# Reading a minibinder's interface with a response regulator receiver protein

The target is a response regulator receiver protein from Cytophagales, possibly a single domain of it: MKKVKCILLVDDDETTNIINEMLITDMDIAEHLLQARNGKEGIELLEKKFQQEQGLPDLILLDINMPVMDGFAFLEAYQQLDFPDKSAAIIVMLTTSLNPSDVERAKNAGVADYINKPLTEQSLQEILEKHVW

The starting design is a 93-residue minibinder: SRNRRTTRRIKRLVKEVEGKSLEEGKKILRKIVKVVESVIKNIRASKRQKRRFRKLLKIVKEKIKSDDPKQQKVAVELLETIAAMFEEIMDSN

In silico complex, binder last:
């Protein structure tokens, strides 16, 4: 089974973060797992990686509804980061419902995929096979 | 099956926590943990799936000890997730 170098989780829900960390760790598919509890923390983590001359995560799993900075605000701030190739990170949005207007909005913001919560072993495998591997 | 009936019982007990004080909720949650442990022993699941259940249940046990109602909410949500995972396994067999 192939491994990615880094996955970033951006989600404010503690239960979701526990389950997703367990799935990713148990599947042994990433060398590093980073977590942010809102969009602002996510952007700050990425800015720190840039300042340390580190690359973007291979996969960013992004929740829509978060306090402080929601998923769409994260995407706007992400576009302003100084990384030379932002397409190197695959961004997948996670939602509790598949709202057509949110799907179209995510697509226009450059999100690679838009999937329903909860994240499962199958859906994570499919994301990696489709977009990363 | 007995595991399916037990899983339905877990789901009912989890709902009962919603209307209870923190201390009453802890009593119900400890009861649910014992019932979940029984299902884990008996369910036809891979070693990987059972390890996953045990890891989640360890976290639940930690959350139950807390006096923070937010931690109790996480415990409830994790138990709901475990019950849903049991149903998925039983439905796929």
């Amino acid at each position: 089974m192939k491994k990615v170098k880094c996955i970033l989780l951006v989600d404010d829900d503690e239960t979701t973060n526990i389950i997703n960390e367990m799935l990713i760790t148990d599947m042994d598919i990433a060398e590093h797992l980073l977590q942010a509890r809102n969009g602002k923390e996510g952007i700050e983590l990425l800015e720190k990686k840039f300042q340390q001359e580190q690359g973007l995560p291979d996969l960013i799993l992004l929740d829509i509804n978060m306090p402080v900075m929601d998923g769409f605000a994260f995407l706007e701030a992400y576009q302003q980061l100084d990384f030379p190739d932002k397409s190197a990170a695959i961004i997948v949005m996670l939602t509790t419902s598949l709202n057509p207007s949110d799907v179209e909005r995510a697509k226009n913001a450059g999100v690679a995929d838009y999937i329903n919560k909860p994240l499962t072993e199958q859906s994570l495998q499919e994301i990696l096979e489709k977009h990363v591997w | 099956s007995r595991n399916r009936r037990t899983t339905r019982r877990i789901k009912r007990l989890v709902k009962e926590v919603e209307g209870k004080s923190l201390e009453e909720g802890k009593k119900i949650l400890r009861k649910i943990v014992k019932v979940v442990e029984s299902v884990i022993k008996n369910i036809r699941a891979s070693k990987r799936q059972k390890r996953r259940f045990r890891k989640l249940l360890k976290i639940v046990k930690e959350k139950i000890k807390s006096d923070d109602p937010k931690q109790q909410k996480v415990a409830v949500e994790l138990l709901e997730t475990i019950a849903a995972m049991f149903e998925e396994i039983m439905d796929s067999n």

The binder meets the target with two helices. Its helix 3 lies against the target's Ile18, Met22 and Leu23 and forms salt bridges with Glu14, Asp26 and Glu121. Its helix 4 covers the target's Glu14, Thr15, Ile18 and Ile19. The site is thus a hydrophobic strip bordered by acidic side chains.

All structures and effects here come from computing and comparing modelled complexes, and none is measured. Each mutant is made from the running best, initially the starting design, and judged against it.

## Helix 4 and the target surface around Thr15

Problem: Val74, on binder helix 4, rests against the target's Glu14. What does V74H do?

Solution: Predicted binding is much weaker. The mutant cannot be placed reliably on the target, so its contacts are unknown. A polar ring may be a poor substitute for valine's compact, nonpolar shape.

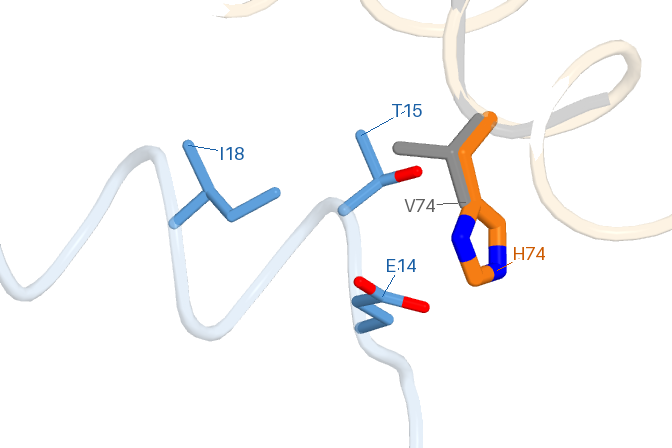
V74H is laid onto the earlier design's pose near target Glu14, Thr15 and Ile18, with the old side chain gray, the new one orange and target residues blue. The close-ups each come from a single predicted structure, whose polar contacts are dashed; the text goes by what most predictions agree on, which may be fewer bonds.

Problem: Further along helix 4, Thr81 touches the target's Ile19. How does T81S, which removes a methyl group, fare?

Solution: Predicted binding is essentially unchanged, and threonine stays. Serine only grazes the target's Thr15 and Ile19, suggesting that the methyl brings little net benefit in this design.

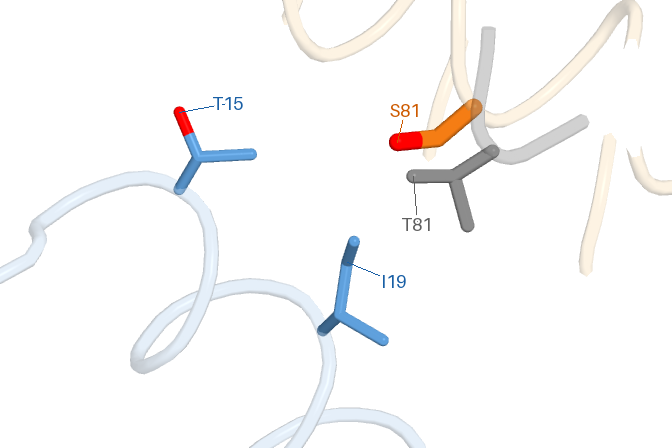
T81S is shown with target Thr15 and Ile19.

Problem: The binder's Glu77 lies against the target's Thr15 and hydrogen-bonds to it, but sits near the like charge of Asp13. What follows from E77M?

Solution: The substitution is predicted to impair binding severely. Methionine still touches Thr15 but makes no hydrogen bond. That bond probably outweighs any repulsion from Asp13.

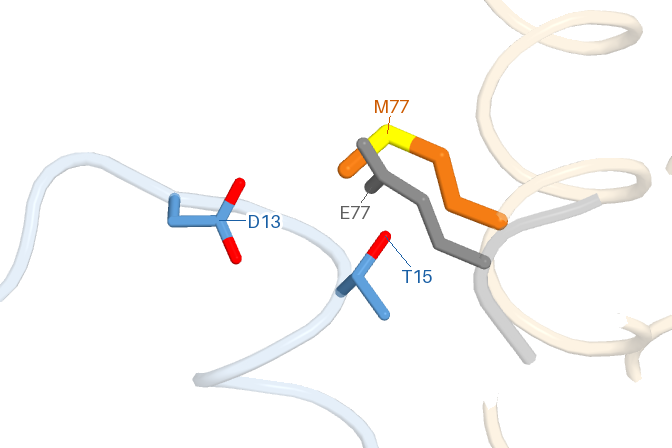
E77M appears beside target Asp13 and Thr15.

Problem: Gln71, on binder helix 4, just brushes the target's Glu14. Does the positive charge of Q71R matter?

Solution: The mutant comes out level in the prediction and is not kept. Arginine finds no lasting partner on the target, so a nearby opposite charge does not guarantee a salt bridge.

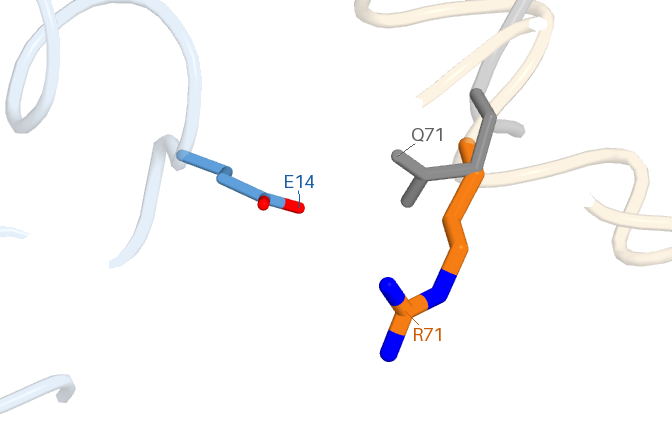
Q71R is drawn with target Glu14.

Problem: E77I replaces the binder's hydrogen-bond partner for target Thr15 with a branched hydrophobic residue. What is the effect?

Solution: Predicted binding is greatly reduced, and no dependable pose emerges. Like methionine, isoleucine lacks glutamate's oxygen atoms, which again points to the polar contact as important.

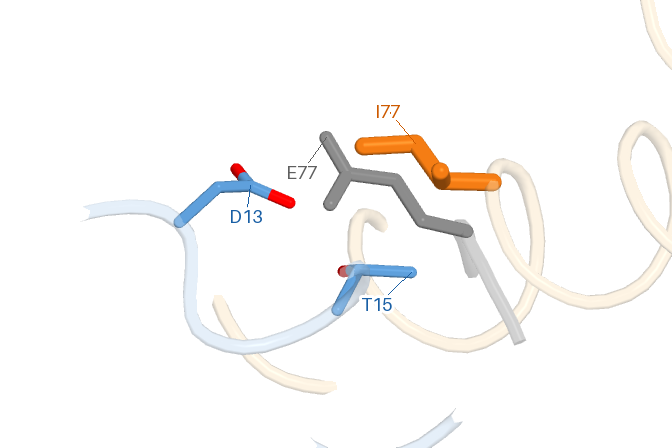
E77I is shown near target Asp13 and Thr15.

Problem: V74N puts a small amide where the binder's valine meets target Glu14. How does it compare?

Solution: It falls far behind in the prediction, with a placement too uncertain for contacts to be read. Asparagine is close to valine in size, so bulk alone seems unlikely to explain this position's sensitivity.

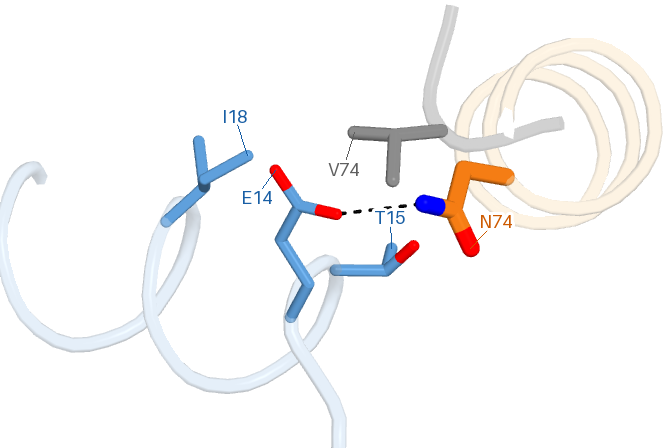
V74N appears with target Glu14, Thr15 and Ile18.

## Helix 3 and the target's Met22

Problem: Lys55, on binder helix 3, leans on the target's Met22. What happens when K55S shortens it?

Solution: Predicted binding stays about the same, and lysine is retained. Serine has no steady hold on the target, so the lysine's contact appears to contribute little.

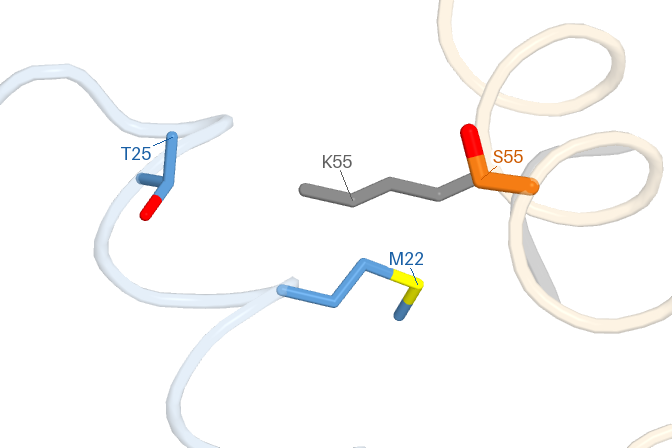
K55S is drawn with target Met22 and Thr25.

Problem: The binder's Arg52 lies over target Met22 and Leu23 and forms salt bridges with Asp26 and Glu121. What does R52F bring?

Solution: Predicted binding is stronger, and this mutant becomes the running best. Phenylalanine gives up both salt bridges and settles against Met22, Leu23 and Asp26, while the binder's Thr81 gains contact with target Pro118. An aromatic ring probably suits this largely hydrophobic patch better than a flexible, charged chain.

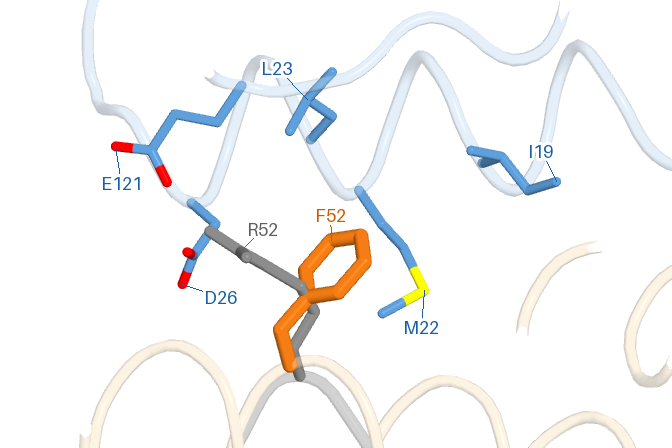
R52F is shown among target Ile19, Met22, Leu23, Asp26 and Glu121.

## The two ends of helix 4

Problem: With Phe52 in place, V74S puts serine where the binder's valine touches target Glu14. Which way does the prediction go?

Solution: Predicted binding is far weaker. Serine only skims Glu14 and Thr15. Elsewhere, binder Leu56 gains contact with target Ile19, but binder Arg48 loses the salt bridge it makes to target Asp26 in the running best. Poorer packing at position 74 may let the binder shift.

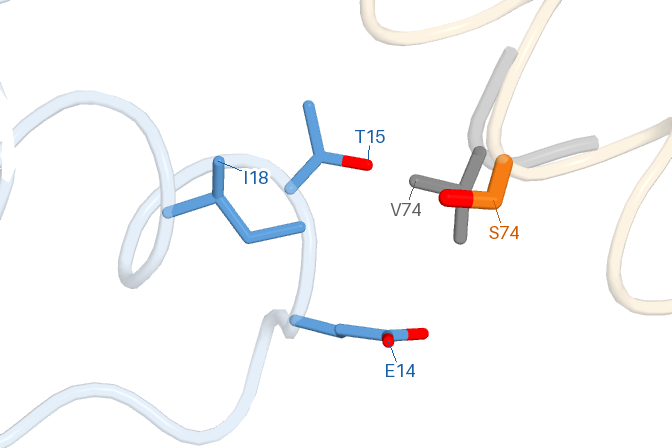
V74S appears beside target Glu14, Thr15 and Ile18.

Problem: What does V74H do to the Phe52 design, where the binder's valine still sits against target Glu14?

Solution: It is again predicted to impair binding greatly. Histidine hardly reaches Glu14 and Thr15, and two salt bridges disappear: binder Arg48 to target Asp26, and binder Lys63 to target Glu14. All three replacements are more polar than valine, whose nonpolar shape may help seat the whole interface.

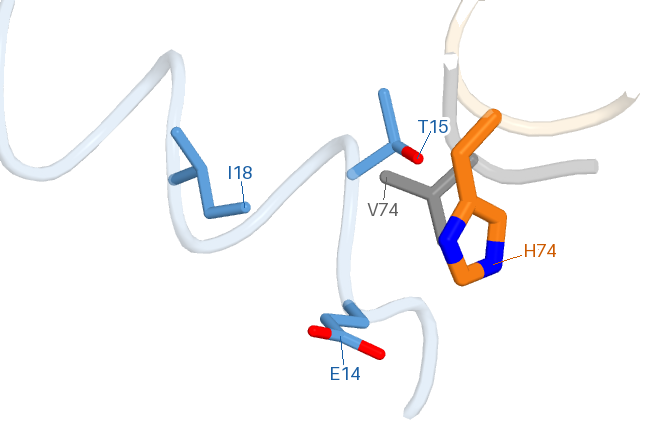
V74H is drawn with target Glu14, Thr15 and Ile18.

Problem: Met90, late in binder helix 4, has no stable contact with the target. Does M90L alter anything?

Solution: Predicted binding is effectively unchanged, so methionine remains. Leucine does not engage the target either, which likely explains the tie.

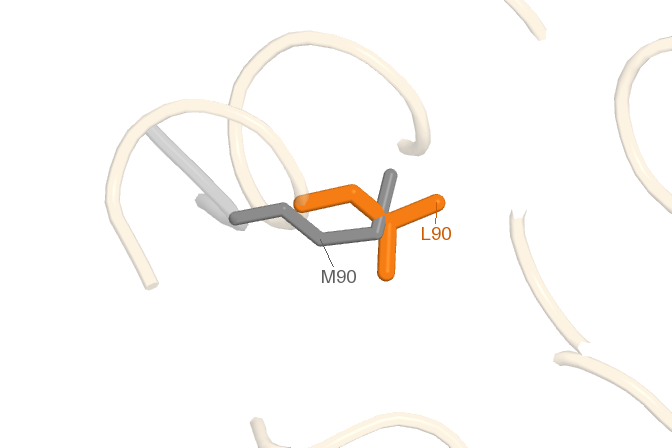
M90L is shown with no target residue close enough to draw.

## The charged residues of helix 3

Problem: K55Y places an aromatic ring where the binder's lysine touches target Met22. How does this mutant rank?

Solution: It comes out behind in the prediction. Tyrosine keeps the Met22 contact, but binder Thr81 loses touch with target Pro118. Since serine is tolerated here in the starting design, the likelier cause is the ring's bulk rather than the missing charge.

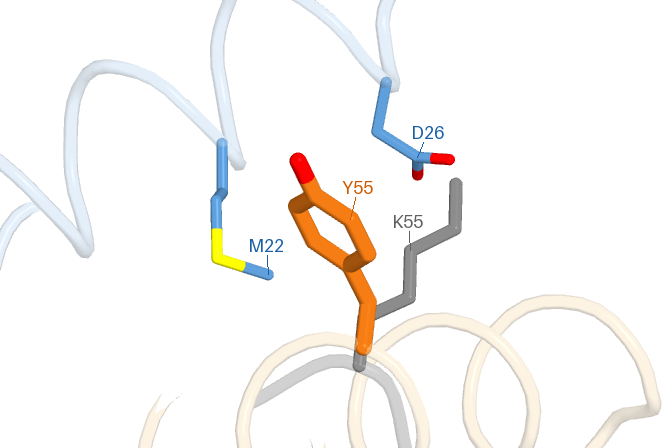
K55Y appears with target Met22 and Asp26.

Problem: The binder's Arg48 pairs with the target's Asp26 and Glu121. What comes of reversing its charge with R48D?

Solution: Predicted binding is reduced. Aspartate makes no steady target contact, and binder Thr81 again parts from target Pro118. The lost salt bridges, perhaps with repulsion from this acidic edge, are a plausible cause.

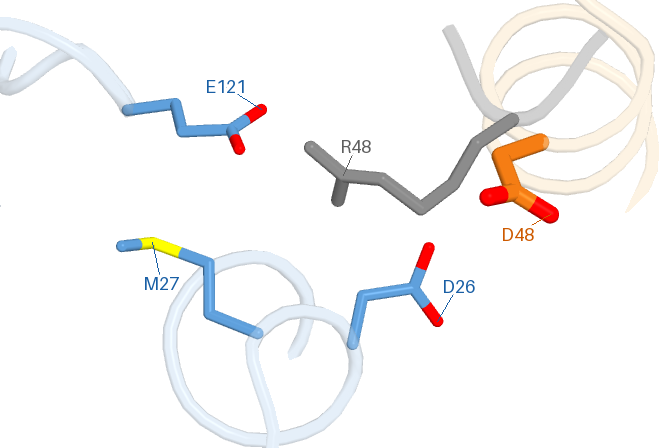
R48D is drawn with target Asp26, Met27 and Glu121.

## Along helices 4 and 2

Problem: Ala84, on binder helix 4, makes no lasting contact with the target. What does the larger side chain of A84I do?

Solution: Predicted binding is improved, and A84I joins R52F in the running best. Isoleucine reaches Pro118 in a target loop. Proline's ring offers a nonpolar surface that alanine is presumably too short to cover.

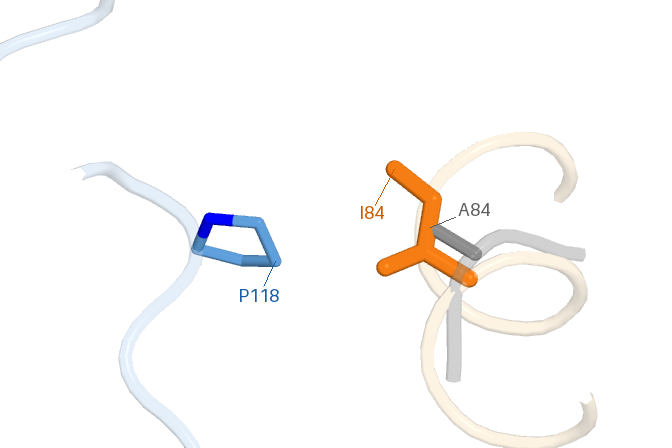
A84I is shown beside target Pro118.

Problem: Ile32, on binder helix 2, has no regular partner on the target. How does trimming it with I32A turn out?

Solution: The prediction hardly moves, and isoleucine stays. Alanine likewise makes no steady target contact. This says little about the binder's own stability, which removing a hydrophobic side chain could affect.

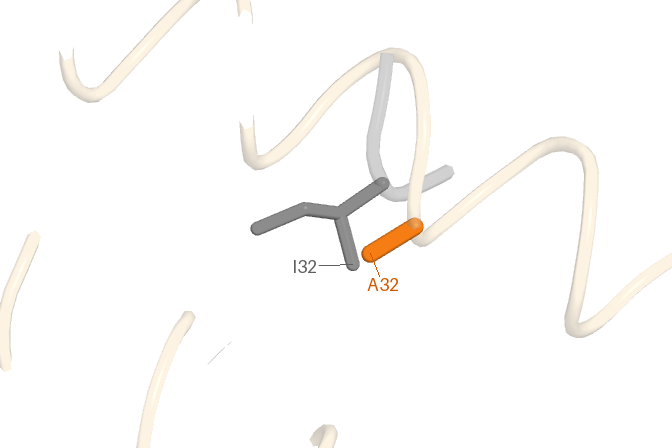
I32A appears with no target residue near enough to draw.

Problem: The binder's Thr81 now touches both Ile19 and Pro118 of the target. What does T81S do in this setting?

Solution: The mutant comes out ahead in the prediction and becomes the running best. Serine keeps the Pro118 contact and gives up Ile19. The same substitution is neutral in the starting design, so its value seems to depend on Phe52, Ile84 or both. A smaller residue might let the helix settle against the loop, though the contacts alone do not explain the gain.

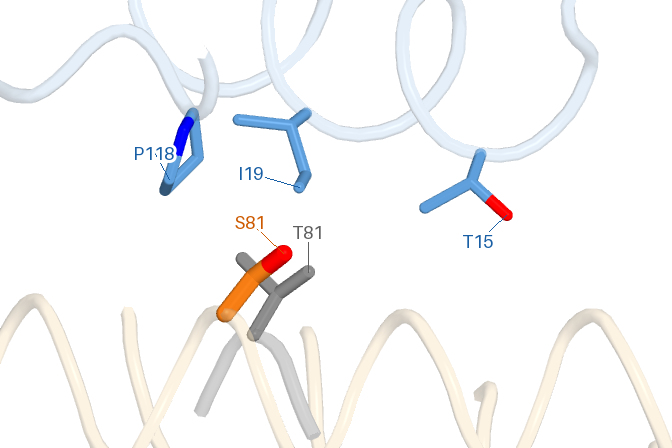
T81S is drawn with target Thr15, Ile19 and Pro118.

Problem: The binder's Gln71 still only grazes target Glu14. How does Q71R fare alongside the three retained substitutions?

Solution: Predicted binding is about the same, and glutamine is kept. Arginine again forms no persistent contact, suggesting that this position lies at the fringe of the site.

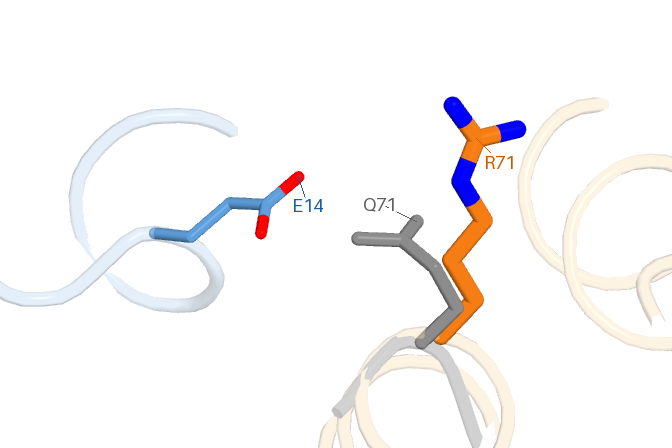
Q71R is shown near target Glu14.

## The interface as a whole

The best design overall carries R52F, T81S and A84I: SRNRRTTRRIKRLVKEVEGKSLEEGKKILRKIVKVVESVIKNIRASKRQKRFFRKLLKIVKEKIKSDDPKQQKVAVELLESIAIMFEEIMDSN

Its predicted binding is far stronger than that of the starting design, and its interface is modelled with confidence. In this complex the binder's Glu88, though never substituted, also hydrogen-bonds to target Thr120 and lies against Thr120 and Gln122.

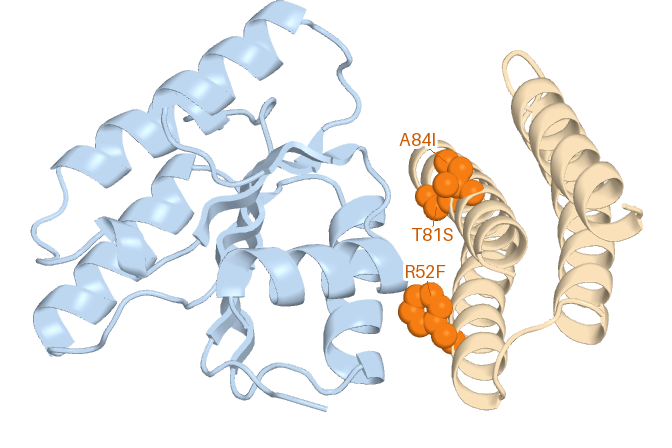
The whole final complex shows the target in pale blue and the binder in pale orange, with side chains that differ from the start as orange spheres.

On binder helix 3, the predictions favor phenylalanine at position 52, over the target's Met22 and Leu23, and a positive residue at 48, facing Asp26 and Glu121. On helix 4, they favor compact, nonpolar valine at 74 against target Glu14, and glutamate at 77 to hydrogen-bond with Thr15. Facing the target's Pro118, they favor hydrophobic isoleucine at 84 and, once Phe52 and Ile84 are present, a small serine at 81.

The binder's Leu56, Ile59 and Leu78 cover the hydrophobic strip, and its Lys63 pairs with target Glu14, although no mutant tests these positions. The substitutions tried at binder positions 32, 71 and 90 make little predicted difference. The changes to avoid, according to the predictions, are polar residues at 74, hydrophobic replacements at 77, a negative charge at 48 and a bulky ring at 55.